Student: The target is the flagellar export chaperone FliS from Gammaproteobacteria: MLIAGAQDRIAEARGAMERQQVARQGELVGKAISIVDNLRVSLDHSKGGELAGNLGDLYDYMQRRLVEANATSDPAILAEVHGLLGTVREGWEAIPAEFRHSAT

The starting nanobody is: QVQLVESGGGSVQAGGSLRLSCAASGNTGSIFAAGWFRQAPGKEREGVAALNTLDGRTYYADSVKGRFTVSLDNAKNTVYLQMNSLKPEDTALYYCAATYLIRPPGRPYFTLETYWGQGTQVTVSA

Where do they meet?

Tutor: On a mostly helical surface. Binder F32 in CDR1 covers target L51, L55, G91 and W92. CDR2 also meets target W92, CDR3 reaches target N54, Y61 and T87, and framework R45 forms a salt bridge with target E98. Numbering is sequential along each chain, and residues are the binder's unless labelled as the target's. All structures and binding effects here are computed, not measured.

Student: What comes of T to V at position 53, D to T at 55 and F to S at 110?

Tutor: Predicted affinity is lower. No reliable pose emerges, so I can only suspect that it matters to disturb D55 against target W92, or F110 against target N54.

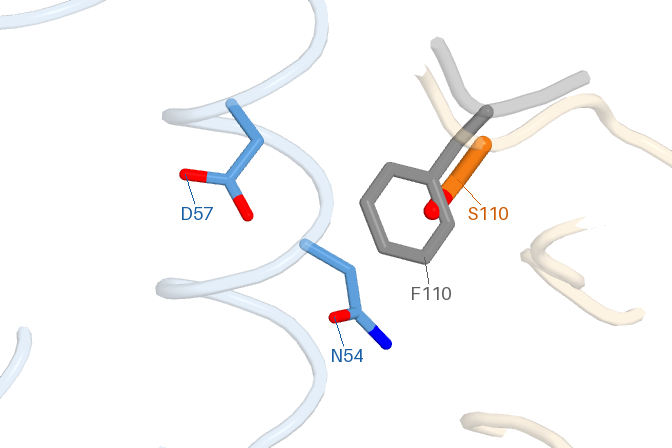
F to S at position 110, old side chain gray and new orange, with target N54 and D57 in blue. Dashes in these pictures mark polar contacts in a single prediction; the description keeps to bonds found in a majority of the models.

Student: And N to F at position 52, L to E at 101 and F to Y at 110?

Tutor: Computed binding goes up sharply, making this the best design so far. F52 trades a hydrogen bond to the target's W92 backbone for nonpolar contact with its I95. E101 stays against target L51 and adds a hydrogen bond to target N54, which ring 110 still touches. Any of the three could contribute.

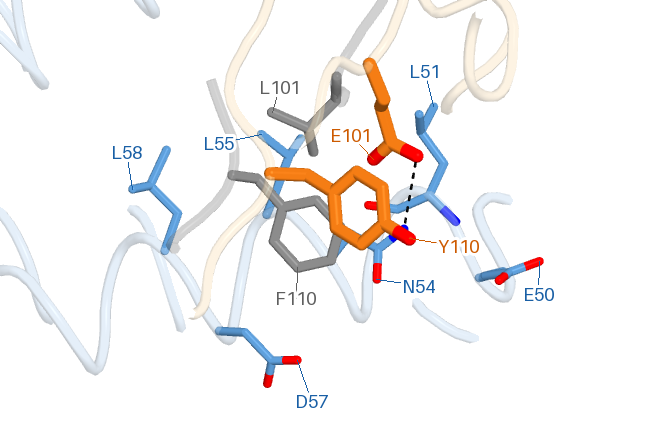
L to E at position 101 and F to Y at 110, near target L51, N54 and L58.

Student: From there, L to W at position 54, R to M at 107 and Y to N at 110?

Tutor: The modelled interface deteriorates badly. L54 in CDR2 nestles among target L51, A52 and W92, with a backbone hydrogen bond to target G48. Tryptophan keeps only the target W92 contact, perhaps because it is too bulky. Losing ring 110 may also cost something.

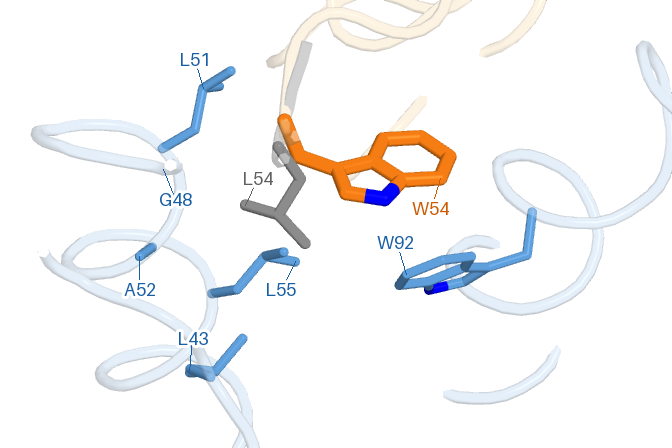
L to W at position 54, among target G48, L51, A52 and W92.

Student: How about F to L at position 32, A to Y at 34 and D to Y at 55?

Tutor: They are expected to hurt greatly, and leave the pose uncertain. Possibly leucine cannot replace the ring against target G91 and W92, or Y34 crowds target I95.

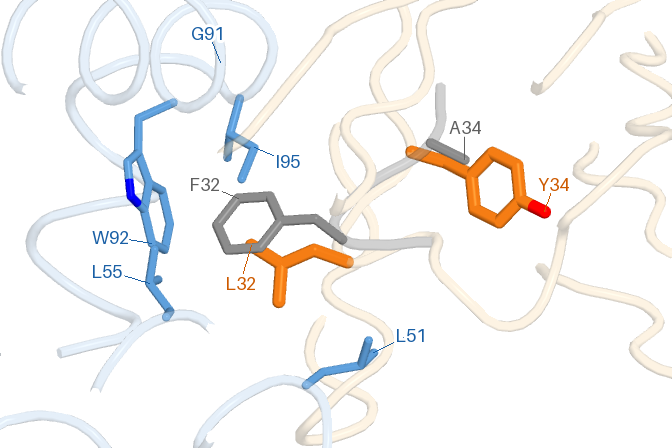
F to L at position 32 and A to Y at 34, near target G91, W92 and I95.

Student: What about S to L at position 30 with T to A at 53?

Tutor: Predicted affinity is higher, and both are kept. S30 has no stable partner by now, whereas leucine lies against target E50 and L51, plausibly burying more nonpolar surface. Position 53 only grazes the target either way.

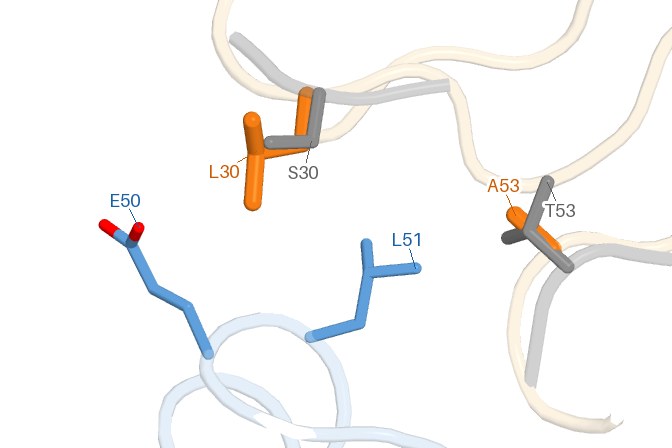
S to L at position 30 and T to A at 53, beside target E50 and L51.

Student: Then L to H at position 30, I to L at 31 and L to N at 112?

Tutor: Computed binding goes down steeply. H30 gains a hydrogen bond to target E50, and N112 one to the target's T87 backbone, but these may not repay the cost of pulling polar groups from water. Y109 also leaves target Y61.

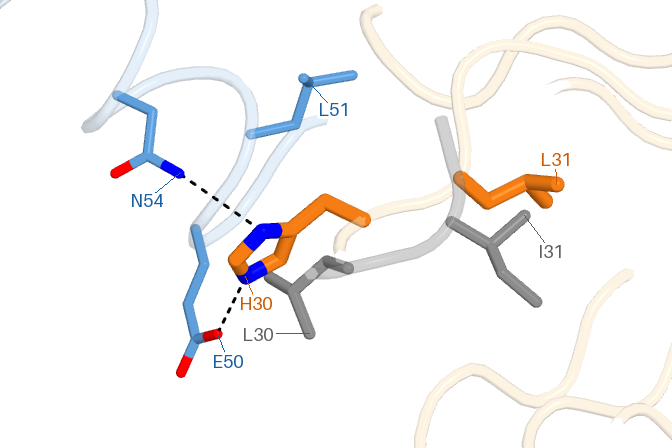
L to H at position 30 and I to L at 31, near target E50, L51 and N54.

Student: What follows from A to Q at position 50 and A to F at both 97 and 98?

Tutor: This trial is predicted to weaken binding. Position 50 leaves target F99, Q50 and F97 meet target A94, and F37 and R45 lose target E98. The pose shifts, probably to accommodate the added bulk.

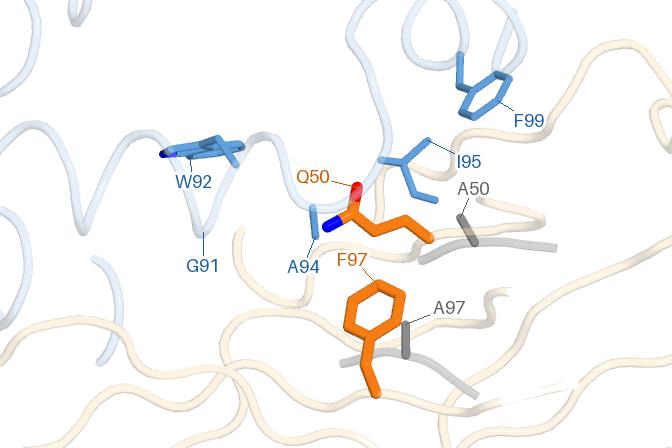
A to Q at position 50 and A to F at 97, near target A94, I95 and F99.

Student: And F to T at position 32 with T to V at 99?

Tutor: Predicted affinity is lower. V99 preserves the contact with target G91, but T32 merely brushes target L51, where the ring covered target G91 and W92. That lost coverage is the likelier cause.

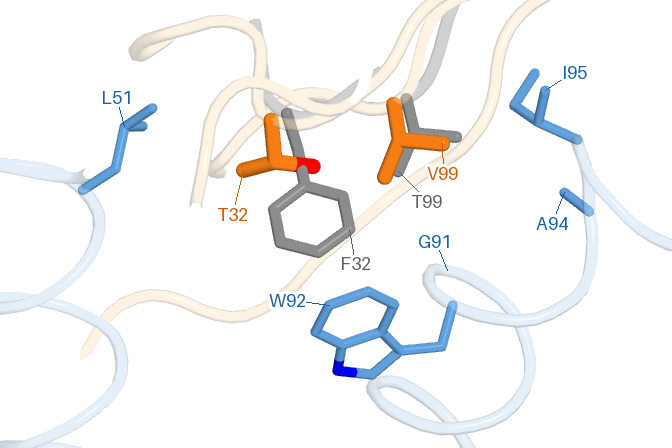
F to T at position 32 and T to V at 99, near target L51, G91 and W92.

Student: What about A to G at position 98 and T to G at 111?

Tutor: The modelled interface improves, giving a new best design so far. Position 111 largely releases target T87, while Y110 gains target L55 and L58 and Y109 loses target L58 and Y61. Glycine's flexibility may let CDR3 settle differently.

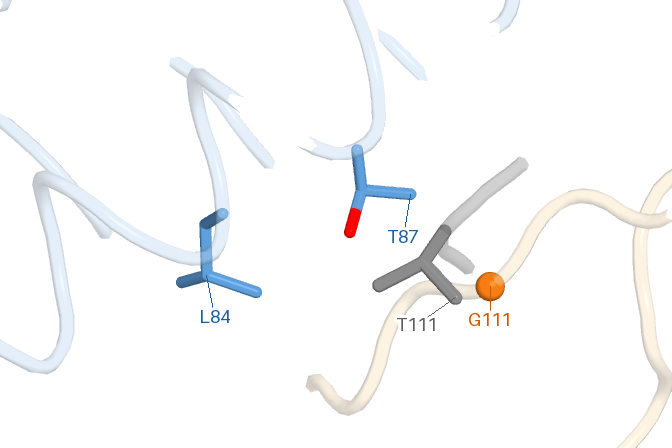
T to G at position 111, beside target L84 and T87.

Student: How do L to M at position 30, F to V at 32 and L to Y at 54 fare?

Tutor: Predicted affinity is much lower. M30 keeps the same partners, but V32 loses target L51 and G91. Y54 hydrogen-bonds to the target backbone at D44 instead of G48, and gives up target L43, L51 and L55. Both changes seem to loosen the hydrophobic fit.

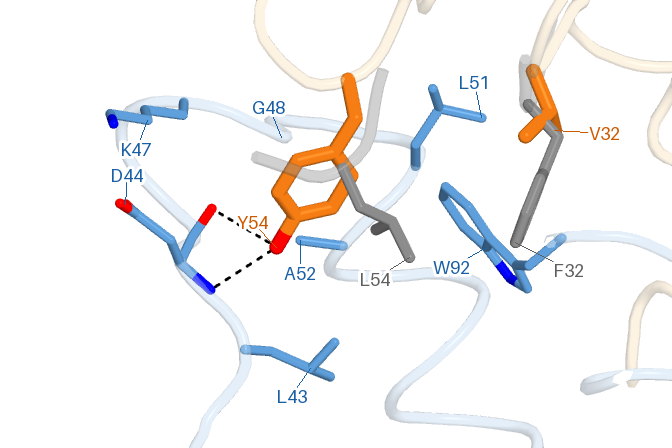
L to Y at position 54 and F to V at 32, near target D44, G48, L51 and W92.

Student: And G to P at position 35 with Y to V at 110?

Tutor: They are expected to hurt. V110 touches target N54 in place of target L55, L58 and V88, and P35 meets target A94. The binder shifts, breaking the R45 salt bridge. Either mutation could be responsible.

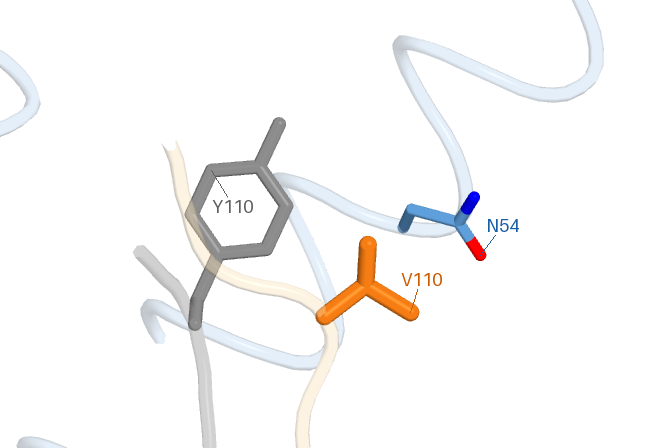
Y to V at position 110 near target N54, with the old binder overlaid on the new pose.

Student: What of F to V at position 52, R to F at 57 and L to Y at 112?

Tutor: Computed binding drops a long way. V52 loses target P96, and F57 loses target W92. Position 112 moves from target T87 to V88, while Y110 comes off target L55 and L58, perhaps displaced by the new ring.

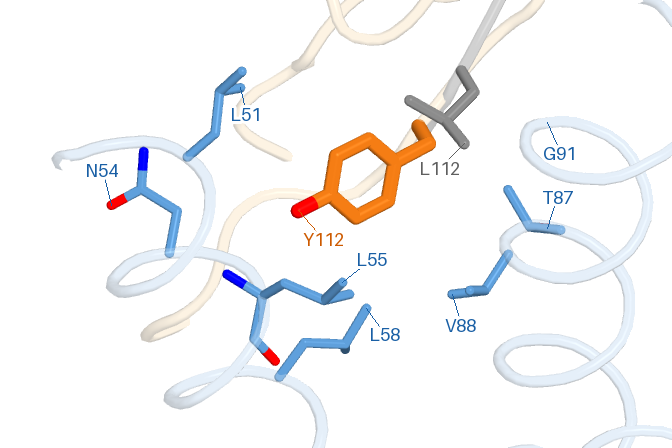
L to Y at position 112, near target L55, L58, T87 and V88.

Student: Suppose we take L to S at position 30, F to N at 52 and Y to P at 110?

Tutor: That is predicted to weaken binding greatly. There is no dependable pose to inspect, but three side chains that cover nonpolar target surface are gone, and proline may distort CDR3.

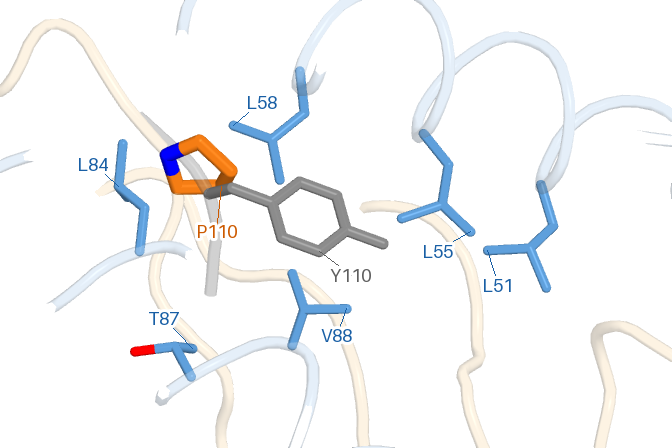
Y to P at position 110, near target L55, L58 and V88.

Student: And Y to L at position 59, P to L at 104 and R to P at 107?

Tutor: These are expected to help, and all carry forward. L59 rests on target P96, where tyrosine had no lasting contact. L104 has no steady partner and P107 only skims the target, yet P108 gains target L58 and L84, suggesting a reshaped loop.

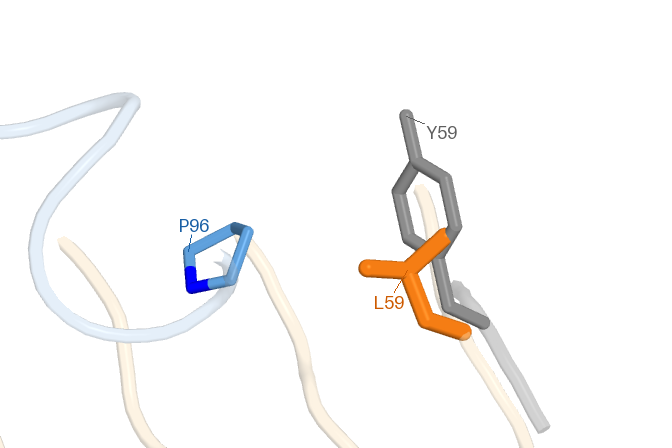
Y to L at position 59, beside target P96.

Student: What happens with G to N at position 35, G to V at 98 and L to N at 112?

Tutor: The modelled interface deteriorates severely. N112 again bonds to the target's T87 backbone, but R45 and W116 lose target E98, and F37 loses target I95. Side chains replacing the glycines may push the framework away.

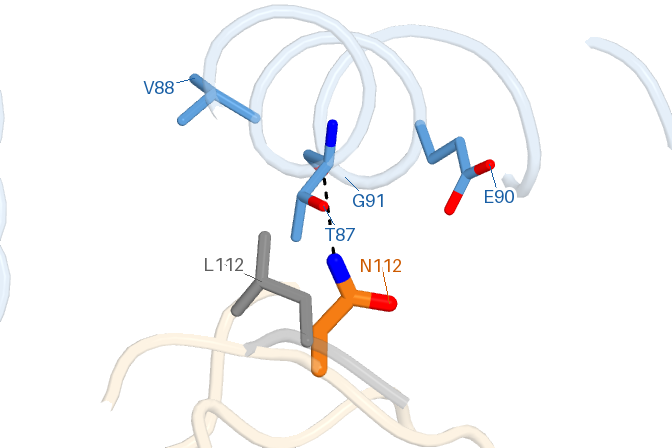
L to N at position 112, near target T87, V88 and G91.

Student: How about G to S at position 35, D to N at 55 and Y to T at 110?

Tutor: Predicted affinity is far lower. S35 hydrogen-bonds to the target's A94 backbone, but F37 exchanges target I95, E98 and F99 for target P96. Threonine also appears too short to cover target L55 and L58 as Y110 does.

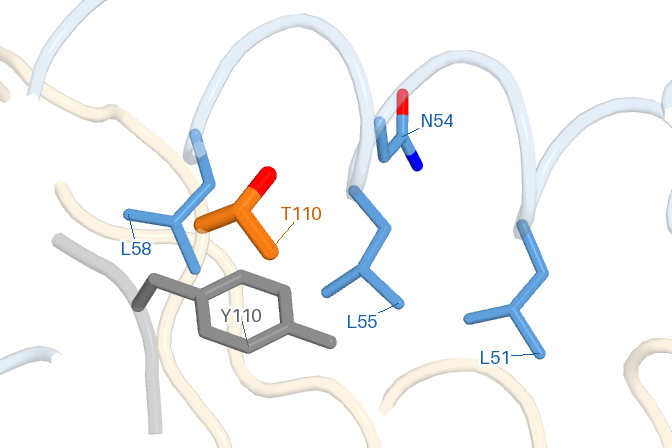
Y to T at position 110, near target N54, L55 and L58.

Student: And F to S at position 32, G to S at 35 and F to W at 52?

Tutor: Computed binding goes down heavily. W52 gains a hydrogen bond to the target's W92 backbone but leaves its P96. S32 retains little of the ring's contact, and W116 loses target E98. The lost packing probably outweighs the new bond.

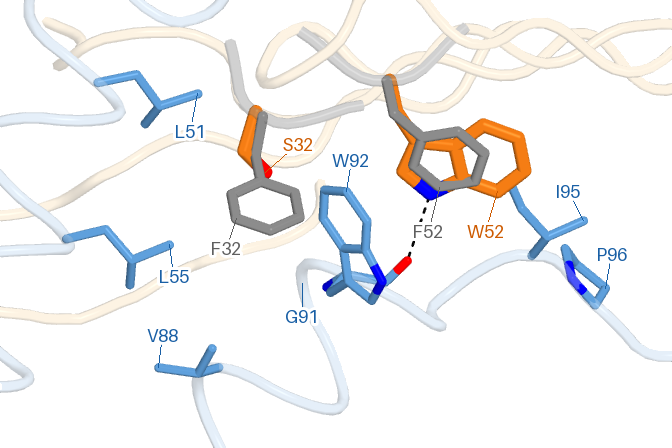
F to S at position 32 and F to W at 52, near target L51, W92 and P96.

Student: Which design is best overall?

Tutor: The one carrying L30, F52, A53, L59, G98, E101, L104, P107, Y110 and G111. Its modelled interface is confident, and its predicted affinity is far higher than at the start: QVQLVESGGGSVQAGGSLRLSCAASGNTGLIFAAGWFRQAPGKEREGVAALFALDGRTLYADSVKGRFTVSLDNAKNTVYLQMNSLKPEDTALYYCAGTYEIRLPGPPYYGLETYWGQGTQVTVSA

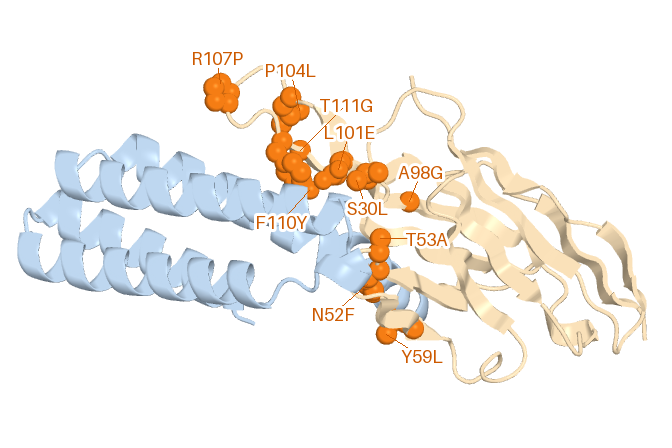
The final complex, target pale blue and binder pale orange, with side chains that differ from the start as orange spheres.

Student: So what does this target want from a binder?

Tutor: The mutations come in groups, so individual roles are inferences. The predictions favor well-fitted hydrophobic side chains around target L51, W92 and P96: phenylalanine at 32 and 52, and leucine at 30, 54 and 59. In CDR3 they favor P108 and Y110 over target L58, and L112 against target T87. Polar support comes from E101 bonding to target N54, and from R45 pairing with target E98, flanked by F37 and W116.

They disfavor shrinking the rings at 32 and 110, putting large aromatics at 54, replacing L112 with asparagine or tyrosine, and adding bulk at 35, 50, 97 or 98. Above all, they favor keeping snug nonpolar packing over trading it for an extra hydrogen bond.